The target is an endonuclease from Flavobacterium, possibly a single domain of it: MNHFVYILYSPTKDTYYIGETSDLENRLHWHNSGEFKSAYSKITNDWTVFFSFECQDIIQARKIEKHIKSMKSKIYLQNLSKHPEMSKKLIDRHP

The starting binder is an antibody Fv, with heavy and light variable domains: VH: EVQLLESGGGLVQPGGSLRLSCAASGFDLYLSATSWVRQAPGKGLEWVSAISAYRGNTYYADSVKGRFTISRDNSKNTLYLQMNSLRAEDTAVYYCAKGGDLPIILYFWGQGTLVTVSS VL: DIQMTQSPSSLSASVGDRVTITCRASQSIGYYLNWYQQKPGKAPKLLIYALKILDSGVPSRFSGSGSGTDFTLTISSLQPEDFATYYCQQGYKLPLTFGQGTKVEIK

Here is the predicted structure of the unmutated complex.
């Protein structure tokens, strides 16, 4: 089963949330329709999907989530969004 | 050191065809979404087309659907825009732009290539 | 399609002035609002994304605010290098759409 690491941003709080999920449906919806699901945007009413990438399984997703959280750096999170190739390196380093 | 270099612009008659290229360096096109954005002389910005990371899903503005085709060659790290049935209103500077995972923020832009459609 | 309407289309200001540019979306776009700067003969450059995040190297005198349908770009103390055209852009839904631009000129 495919898992995702995702990053949410709250402009009102100027904070980031890092998590993992198997919610493939919302990501596939964007790829098929070019828009986010309204239910997803309502659930994150104060939060915006900032970045997400697919992991091989839940174990890898949780390792990468823990690593990203340990960096404690807004700049690192911003760079992950700007340079998706960094996520490839995370996947390779956390089998 | 992300760089995007557009080429292939020029003068073409209405109804003609032209293929634009965007040579990318400093990142892998396969891993990022990329877009074409155009700007008519003295006018604002208009998004034209995008191709997604990985699967390469393609998206088009209504003004170009059926006439333009976005594609990429990952082995050459080059993005293309095939433009057919060109019209005078297609006259613009064409930019390629790098997004992130999704083509919703345009982080890096090339310098553009001019397409002129005129008799 | 989501229409983005900028105001004003142009303005004249002096170095040191506080400049405010507004952008309105025809429907709610959450916080998926980006700003670009373009100087004559140059490509656009990303300035602010996700409403408030300054791109690398963008000075702190630039800030973004707003929500839903109403957004503002503020330059707290205009500098000579800030004379340019500014575009808002929604990233909520394809097709991506831009405001018509706001030209900031020296007074």

Binder residues carry the prefix H: or L: and are numbered sequentially along each chain, while target residues have no prefix. Every structure and binding change here is a computational prediction, not an observation.

At the start, the light chain lies over the target's strand residues Tyr9, Thr48, Val49 and Phe50 and the loop at Pro11. Both chains reach the stretch from Gln78 to Glu85, which includes Lys82, and both touch the region around Trp30 and Phe36.

Problem: The first trial changes H:Tyr54 to Arg in CDR-H2 and L:Lys52 to Arg in CDR-L2. How does the pair compare with the start?

Solution: It gives a predicted gain and becomes the running best. L:Arg52 keeps lysine's contact with Pro11 and its hydrogen bond to that backbone, and also reaches Asp14, a plausible partner for its broad, positive tip. H:54 has no steady contact before or after, though H:Tyr59 now meets Asn32. Either mutation could be responsible.

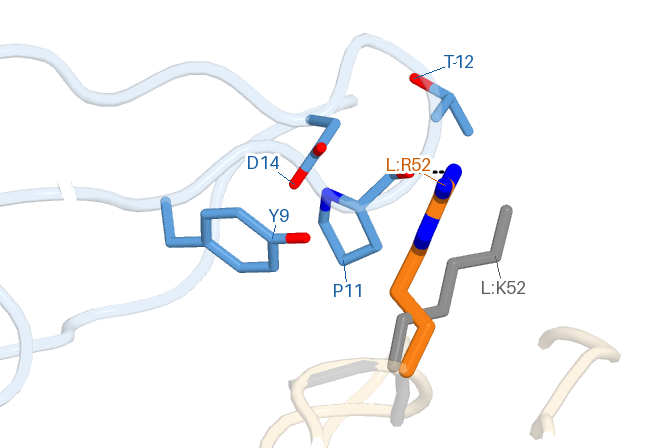
L:Lys52 to Arg, with the old side chain in gray, the new one in orange and target residues Tyr9, Pro11, Thr12 and Asp14 in blue. These views use one predicted model apiece and draw its polar contacts as dashes; some don't hold up in repeat predictions, and the text doesn't count them.

Problem: What follows from H:Phe108 to Leu in CDR-H3 together with L:Tyr31 to Trp in CDR-L1?

Solution: The predicted loss is large, and both are dropped. H:Phe108 rests against Lys82 and His83, and L:Tyr31 against Pro11, Thr12, Asp46 and Thr48. The variant cannot be placed reliably, so it is only an inference that leucine loses a useful ring or that tryptophan crowds the site.

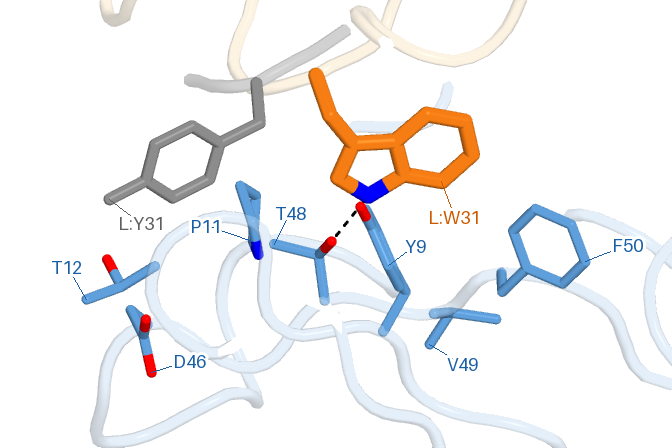
L:Tyr31 to Trp, shown with target Pro11, Thr12, Asp46 and Thr48.

Problem: How does the design fare with H:Leu29 to Ile in CDR-H1 and H:Leu102 to Asp in CDR-H3?

Solution: A large predicted loss leaves the running best unchanged. H:Leu29 has no steady target contact, whereas H:Leu102 lies against Trp30 and Phe36. No dependable complex emerges. Putting a charge against those aromatic rings is the likelier cause, although the mutations are not separated.

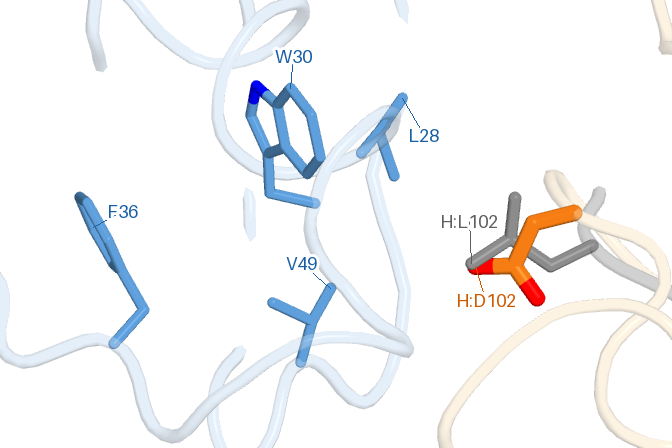
H:Leu102 to Asp, with target Leu28, Trp30, Phe36 and Val49.

Problem: What happens on changing H:Arg54 to Glu?

Solution: Reversing the charge brings a predicted loss, so arginine stays. Neither side chain touches the target steadily, though H:Tyr59 loses Asn32. Longer-range electrostatics may matter, but the contacts offer no clear explanation.

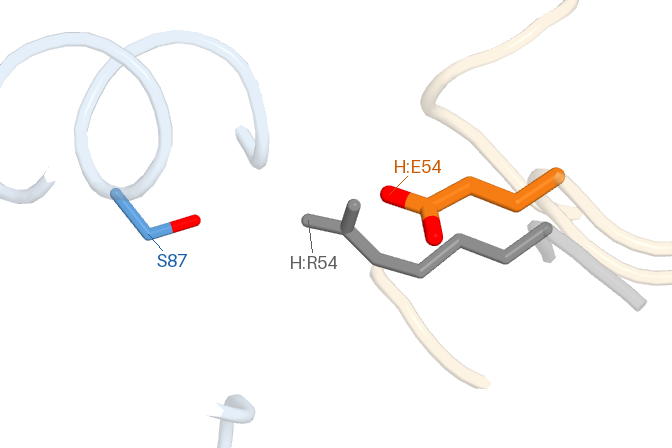
H:Arg54 to Glu, shown with target Ser87.

Problem: In CDR-L3, what is the effect of L:Tyr92 to Asp?

Solution: It is a predicted loss and is discarded. In the running best, the tyrosine ring sits against Phe36, while aspartate finds no lasting partner. L:Tyr32 also loses Phe36, H:Ile104 loses Trp30 and H:Tyr59 loses Asn32. A short, charged side chain seems unable to support this aromatic cluster.

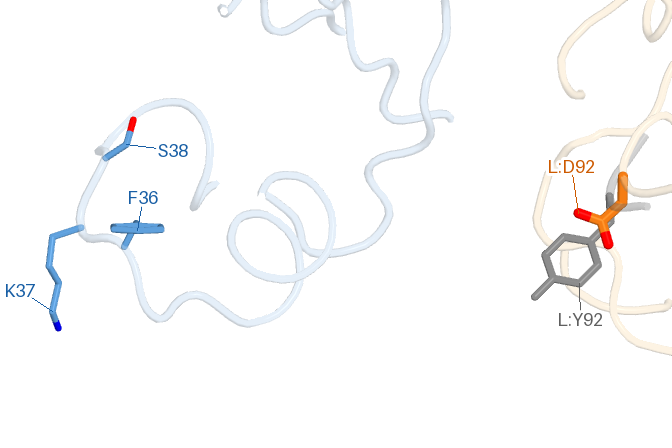
L:Tyr92 to Asp, with target Phe36, Lys37 and Ser38.

Problem: Take H:Gly100 to Asn in CDR-H3 along with L:Tyr31 to Ser. Which way does the prediction move?

Solution: The pair earns a predicted gain and is carried forward. Of tyrosine's partners, L:Ser31 keeps only Pro11. H:Asn100 grazes Phe50 and Ser81, where glycine grazed Ser81 and Pro84. The binder also shifts: H:Leu102 and H:Pro103 leave Trp30, H:Tyr59 leaves Asn32, H:Pro103 meets Val49 and H:Leu31 meets Pro84. The benefit may lie in this new seating, which cannot be credited to either mutation alone.

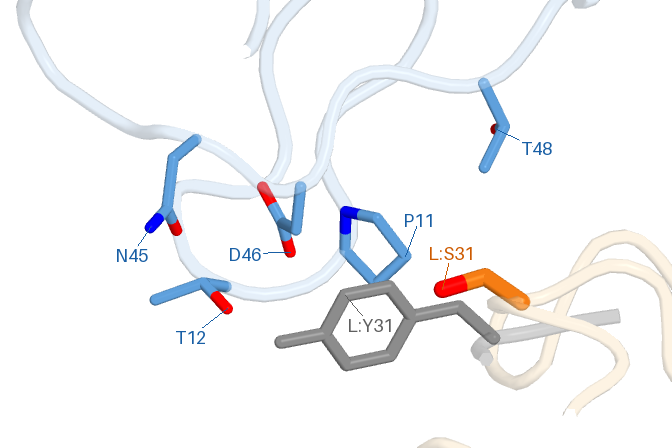
L:Tyr31 to Ser, with target Pro11, Thr12, Asp46 and Thr48.

Problem: What comes of L:Ser31 to Tyr combined with its neighbor, L:Tyr32 to Pro?

Solution: The result is a predicted loss, and neither is kept. L:Tyr31 regains Thr48, but proline gives up L:Tyr32's contact with Thr48 and its hydrogen bond to the Val49 backbone. H:Asn100 gains hydrogen bonds to Ser81, while H:Leu31 loses Pro84 and Lys88 and H:Pro103 loses Val49. Proline may distort the loop, or the restored bulk at L:31 may disturb the new seating.

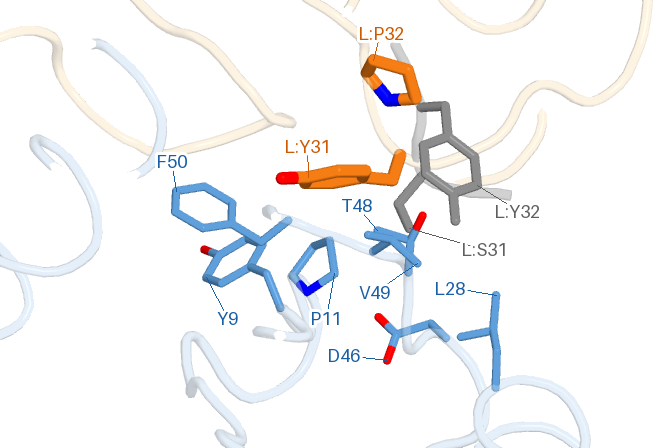
L:Ser31 to Tyr and L:Tyr32 to Pro, with target Pro11, Thr48 and Val49.

Problem: How is L:Asp55 to Lys, in CDR-L2, received?

Solution: This mutation alone causes a large predicted loss and is rejected. Aspartate forms a salt bridge with Lys82, and with lysine in its place the model finds no trustworthy binding position. Attraction has probably turned into repulsion between like charges.

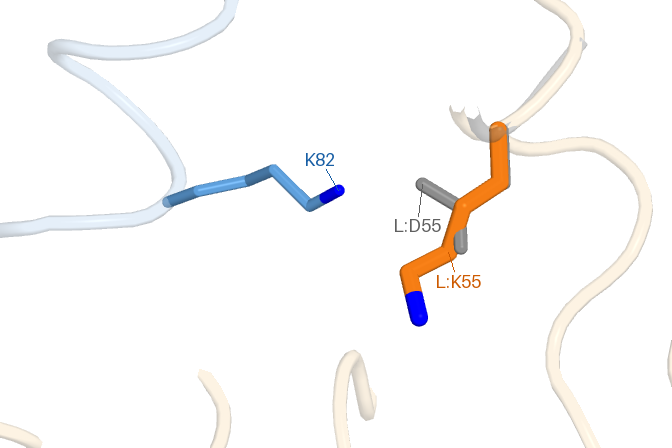
L:Asp55 to Lys beside target Lys82, with the variant laid onto the earlier design's pose.

Problem: What does H:Leu31 to Phe in CDR-H1 do when paired with H:Phe108 to Leu?

Solution: A predicted loss rules the pair out. H:Leu31 touches Pro84, Glu85 and Lys88, but phenylalanine retains only Lys88, and the backbone hydrogen bond from H:Asp28 to Glu85 disappears. Leucine at H:108 loses the contact with His83. Both original shapes appear to fit better, though their shares of the effect are unknown.

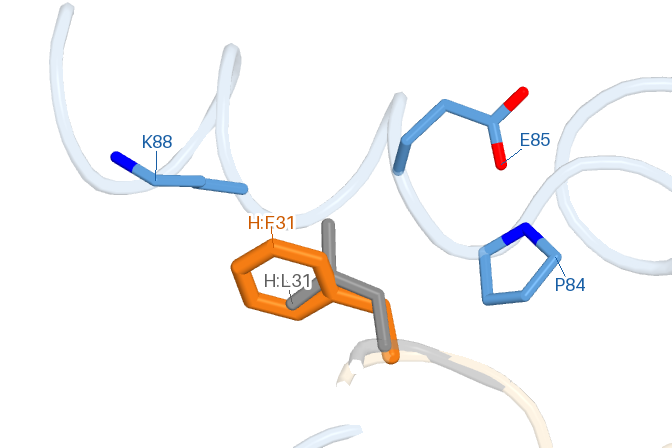
H:Leu31 to Phe, with target Pro84, Glu85 and Lys88.

Problem: Consider H:Asp101 to Asn in CDR-H3 and L:Ser56 to Asp in CDR-L2. What is the outcome?

Solution: With a predicted gain, this variant becomes the running best. H:Asp101 has no steady partner by this stage, whereas asparagine lies against Phe51 and hydrogen bonds to the Ser52 backbone. Its neutral amide can donate a hydrogen bond, which a carboxylate cannot. At L:56, a hydrogen bond to Lys82 becomes a salt bridge. H:Asn100 also bonds to Ser81, although contacts with Pro84 and Val49 elsewhere fade. Both mutations plausibly contribute.

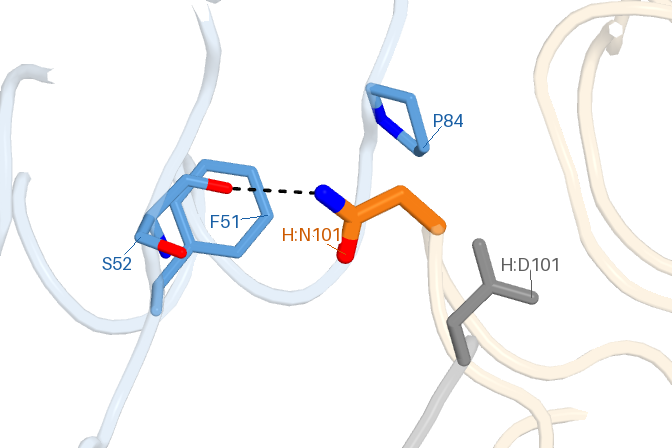
H:Asp101 to Asn with target Phe51, Ser52 and Pro84, the old binder laid onto the new pose.

Problem: How do H:Asp28 to Arg in CDR-H1 and the framework mutation L:Tyr49 to Arg turn out?

Solution: Together they produce a large predicted loss and are set aside. In the running best, the H:Asp28 backbone bonds to Glu85 and L:Tyr49 leans on Phe50. The variant's placement is too uncertain to read. Replacing an aromatic partner of Phe50 with a flexible, charged one may be costly, but H:Arg28 could share the blame.

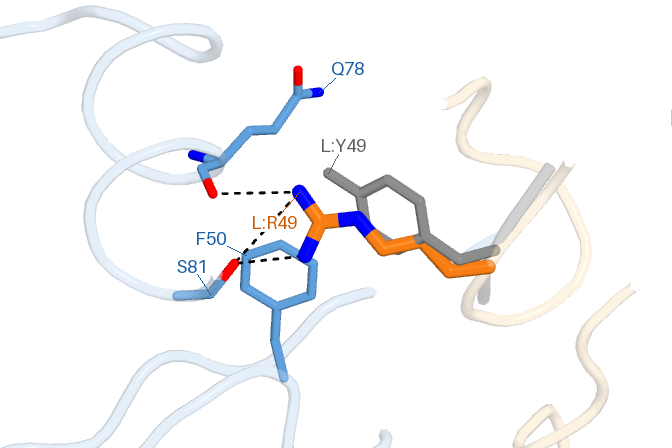
L:Tyr49 to Arg, with target Phe50, Gln78 and Ser81.

Problem: What about L:Asp55 to Thr?

Solution: Threonine gives a predicted loss, so aspartate remains. The salt bridge to Lys82 vanishes and nothing steady replaces it. A neutral residue costs less here than lysine did, albeit in a different background, which suggests that the negative charge helps even with L:Asp56 next door.

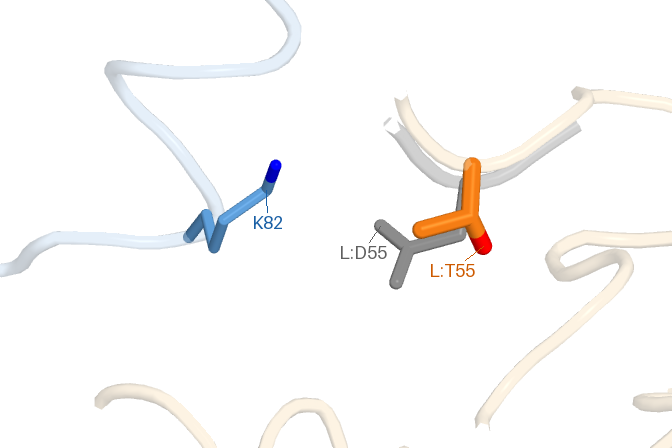
L:Asp55 to Thr, beside target Lys82.

Problem: What results from H:Asp28 to Asn with L:Arg52 to Leu?

Solution: The running best stands, as the predicted loss is large. H:Asn28 preserves the backbone hydrogen bond to Glu85. L:Leu52 still touches Pro11 but loses Tyr9, Asp14 and the hydrogen bond to the Pro11 backbone. H:Asn100 and H:Asn101 also lose some packing. The shorter, nonpolar side chain at L:52 is the likelier cause, though it is not tested alone.

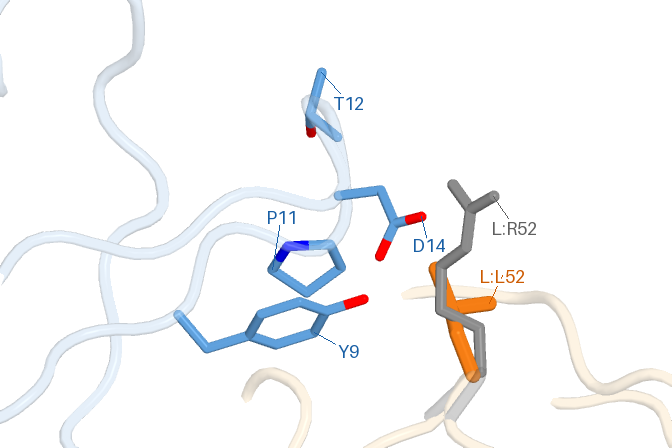
L:Arg52 to Leu, with target Tyr9, Pro11, Thr12 and Asp14.

Problem: What is the effect of L:Tyr32 to Lys?

Solution: The model returns a predicted gain, and lysine is carried forward. Tyrosine lies on Thr48 and hydrogen bonds to the Val49 backbone, while lysine only brushes Val49. The contacts do not account for the improvement, but the tyrosine's interactions are evidently dispensable in this design.

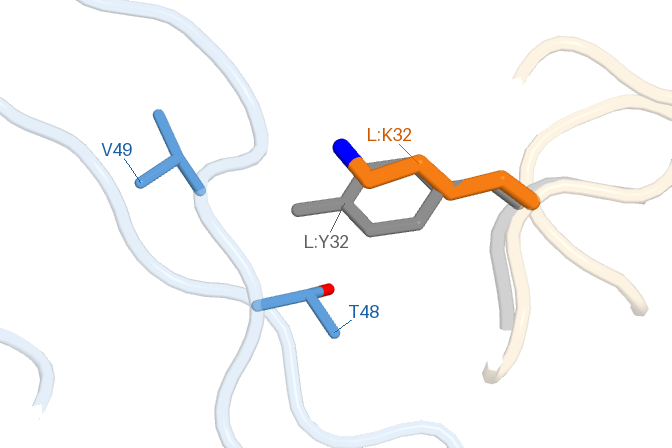
L:Tyr32 to Lys, with target Thr48 and Val49.

Problem: In CDR-H3, how does H:Tyr107 to Asp fare?

Solution: It suffers a large predicted loss and is not kept. Tyrosine hydrogen bonds to Ser81 and lies along Lys82, whereas the aspartate variant has no convincing docked arrangement. An acid near Lys82 is therefore not always welcome. This position probably needs the ring's surface and reach.

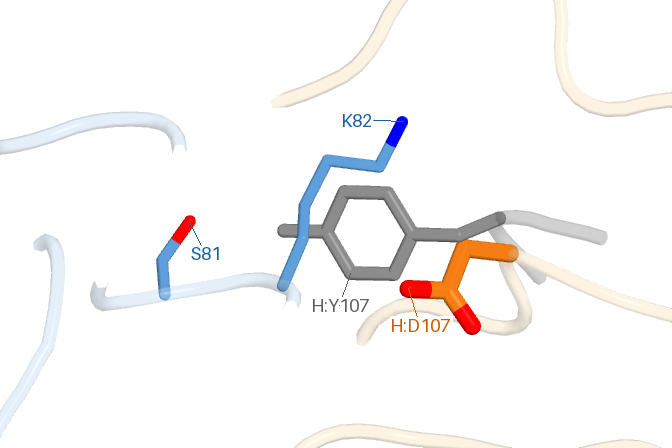
H:Tyr107 to Asp, with target Ser81 and Lys82.

Problem: What follows from H:Leu31 to Pro together with L:Asp55 to Pro?

Solution: These bring a large predicted loss, and both are discarded. H:Leu31 rests on Glu85 and Lys88, and L:Asp55 pairs with Lys82. The variant cannot be positioned with any assurance. Proline removes the charge at L:55 and may bend either loop out of shape.

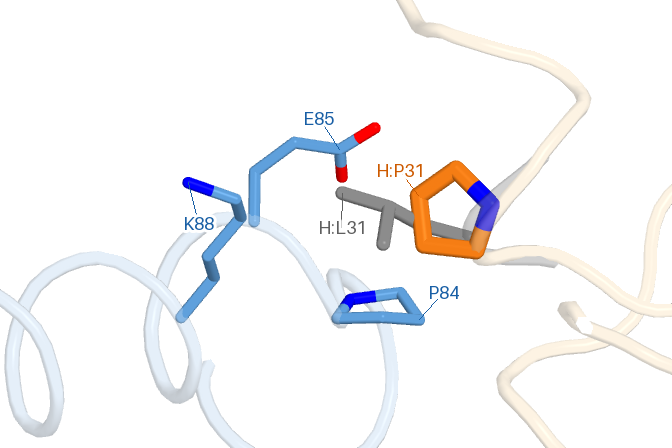
H:Leu31 to Pro with target Pro84, Glu85 and Lys88, the variant laid onto the earlier design's pose.

The overall best is the design from the L:Tyr32 to Lys trial, with a large predicted gain over the start and a confidently modelled interface. It carries H:Arg54, H:Asn100, H:Asn101, L:Ser31, L:Lys32, L:Arg52 and L:Asp56: VH: EVQLLESGGGLVQPGGSLRLSCAASGFDLYLSATSWVRQAPGKGLEWVSAISARRGNTYYADSVKGRFTISRDNSKNTLYLQMNSLRAEDTAVYYCAKGNNLPIILYFWGQGTLVTVSS VL: DIQMTQSPSSLSASVGDRVTITCRASQSIGSKLNWYQQKPGKAPKLLIYALRILDDGVPSRFSGSGSGTDFTLTISSLQPEDFATYYCQQGYKLPLTFGQGTKVEIK

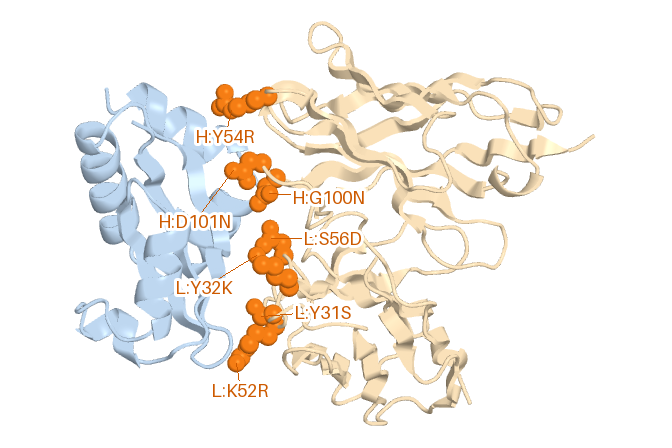
The whole final complex, with the target in pale blue, the binder in pale orange and side chains that differ from the start as orange spheres.

The predictions favor a binder that surrounds Lys82, with acids at L:55 and L:56 for its charge, aromatic rings at H:107 and H:108 against it, and H:Lys98 bonding to its backbone. Neutral amides at H:100 and H:101 suit Ser81 and the Ser52 backbone. A long, positive hydrogen-bond donor at L:52 serves Tyr9, Pro11 and Asp14, while L:Tyr49 and L:Ile53 cover Phe50 and H:Leu31 fits against Glu85 and Lys88. The evidence is firmest for L:Asp55 and H:Tyr107, which are changed singly.

The predictions also favor serine at L:31, lysine at L:32 and arginine at H:54, for less clear reasons, and the best design does without the early contacts to Trp30 and Phe36. They weigh against removing or reversing the charge at L:55 and against aspartate at H:107 or L:92. Paired mutations suggest further caution with charge at H:102 or L:49, leucine at L:52 or H:108, large rings at position 31 of either chain, and proline in the contacting loops.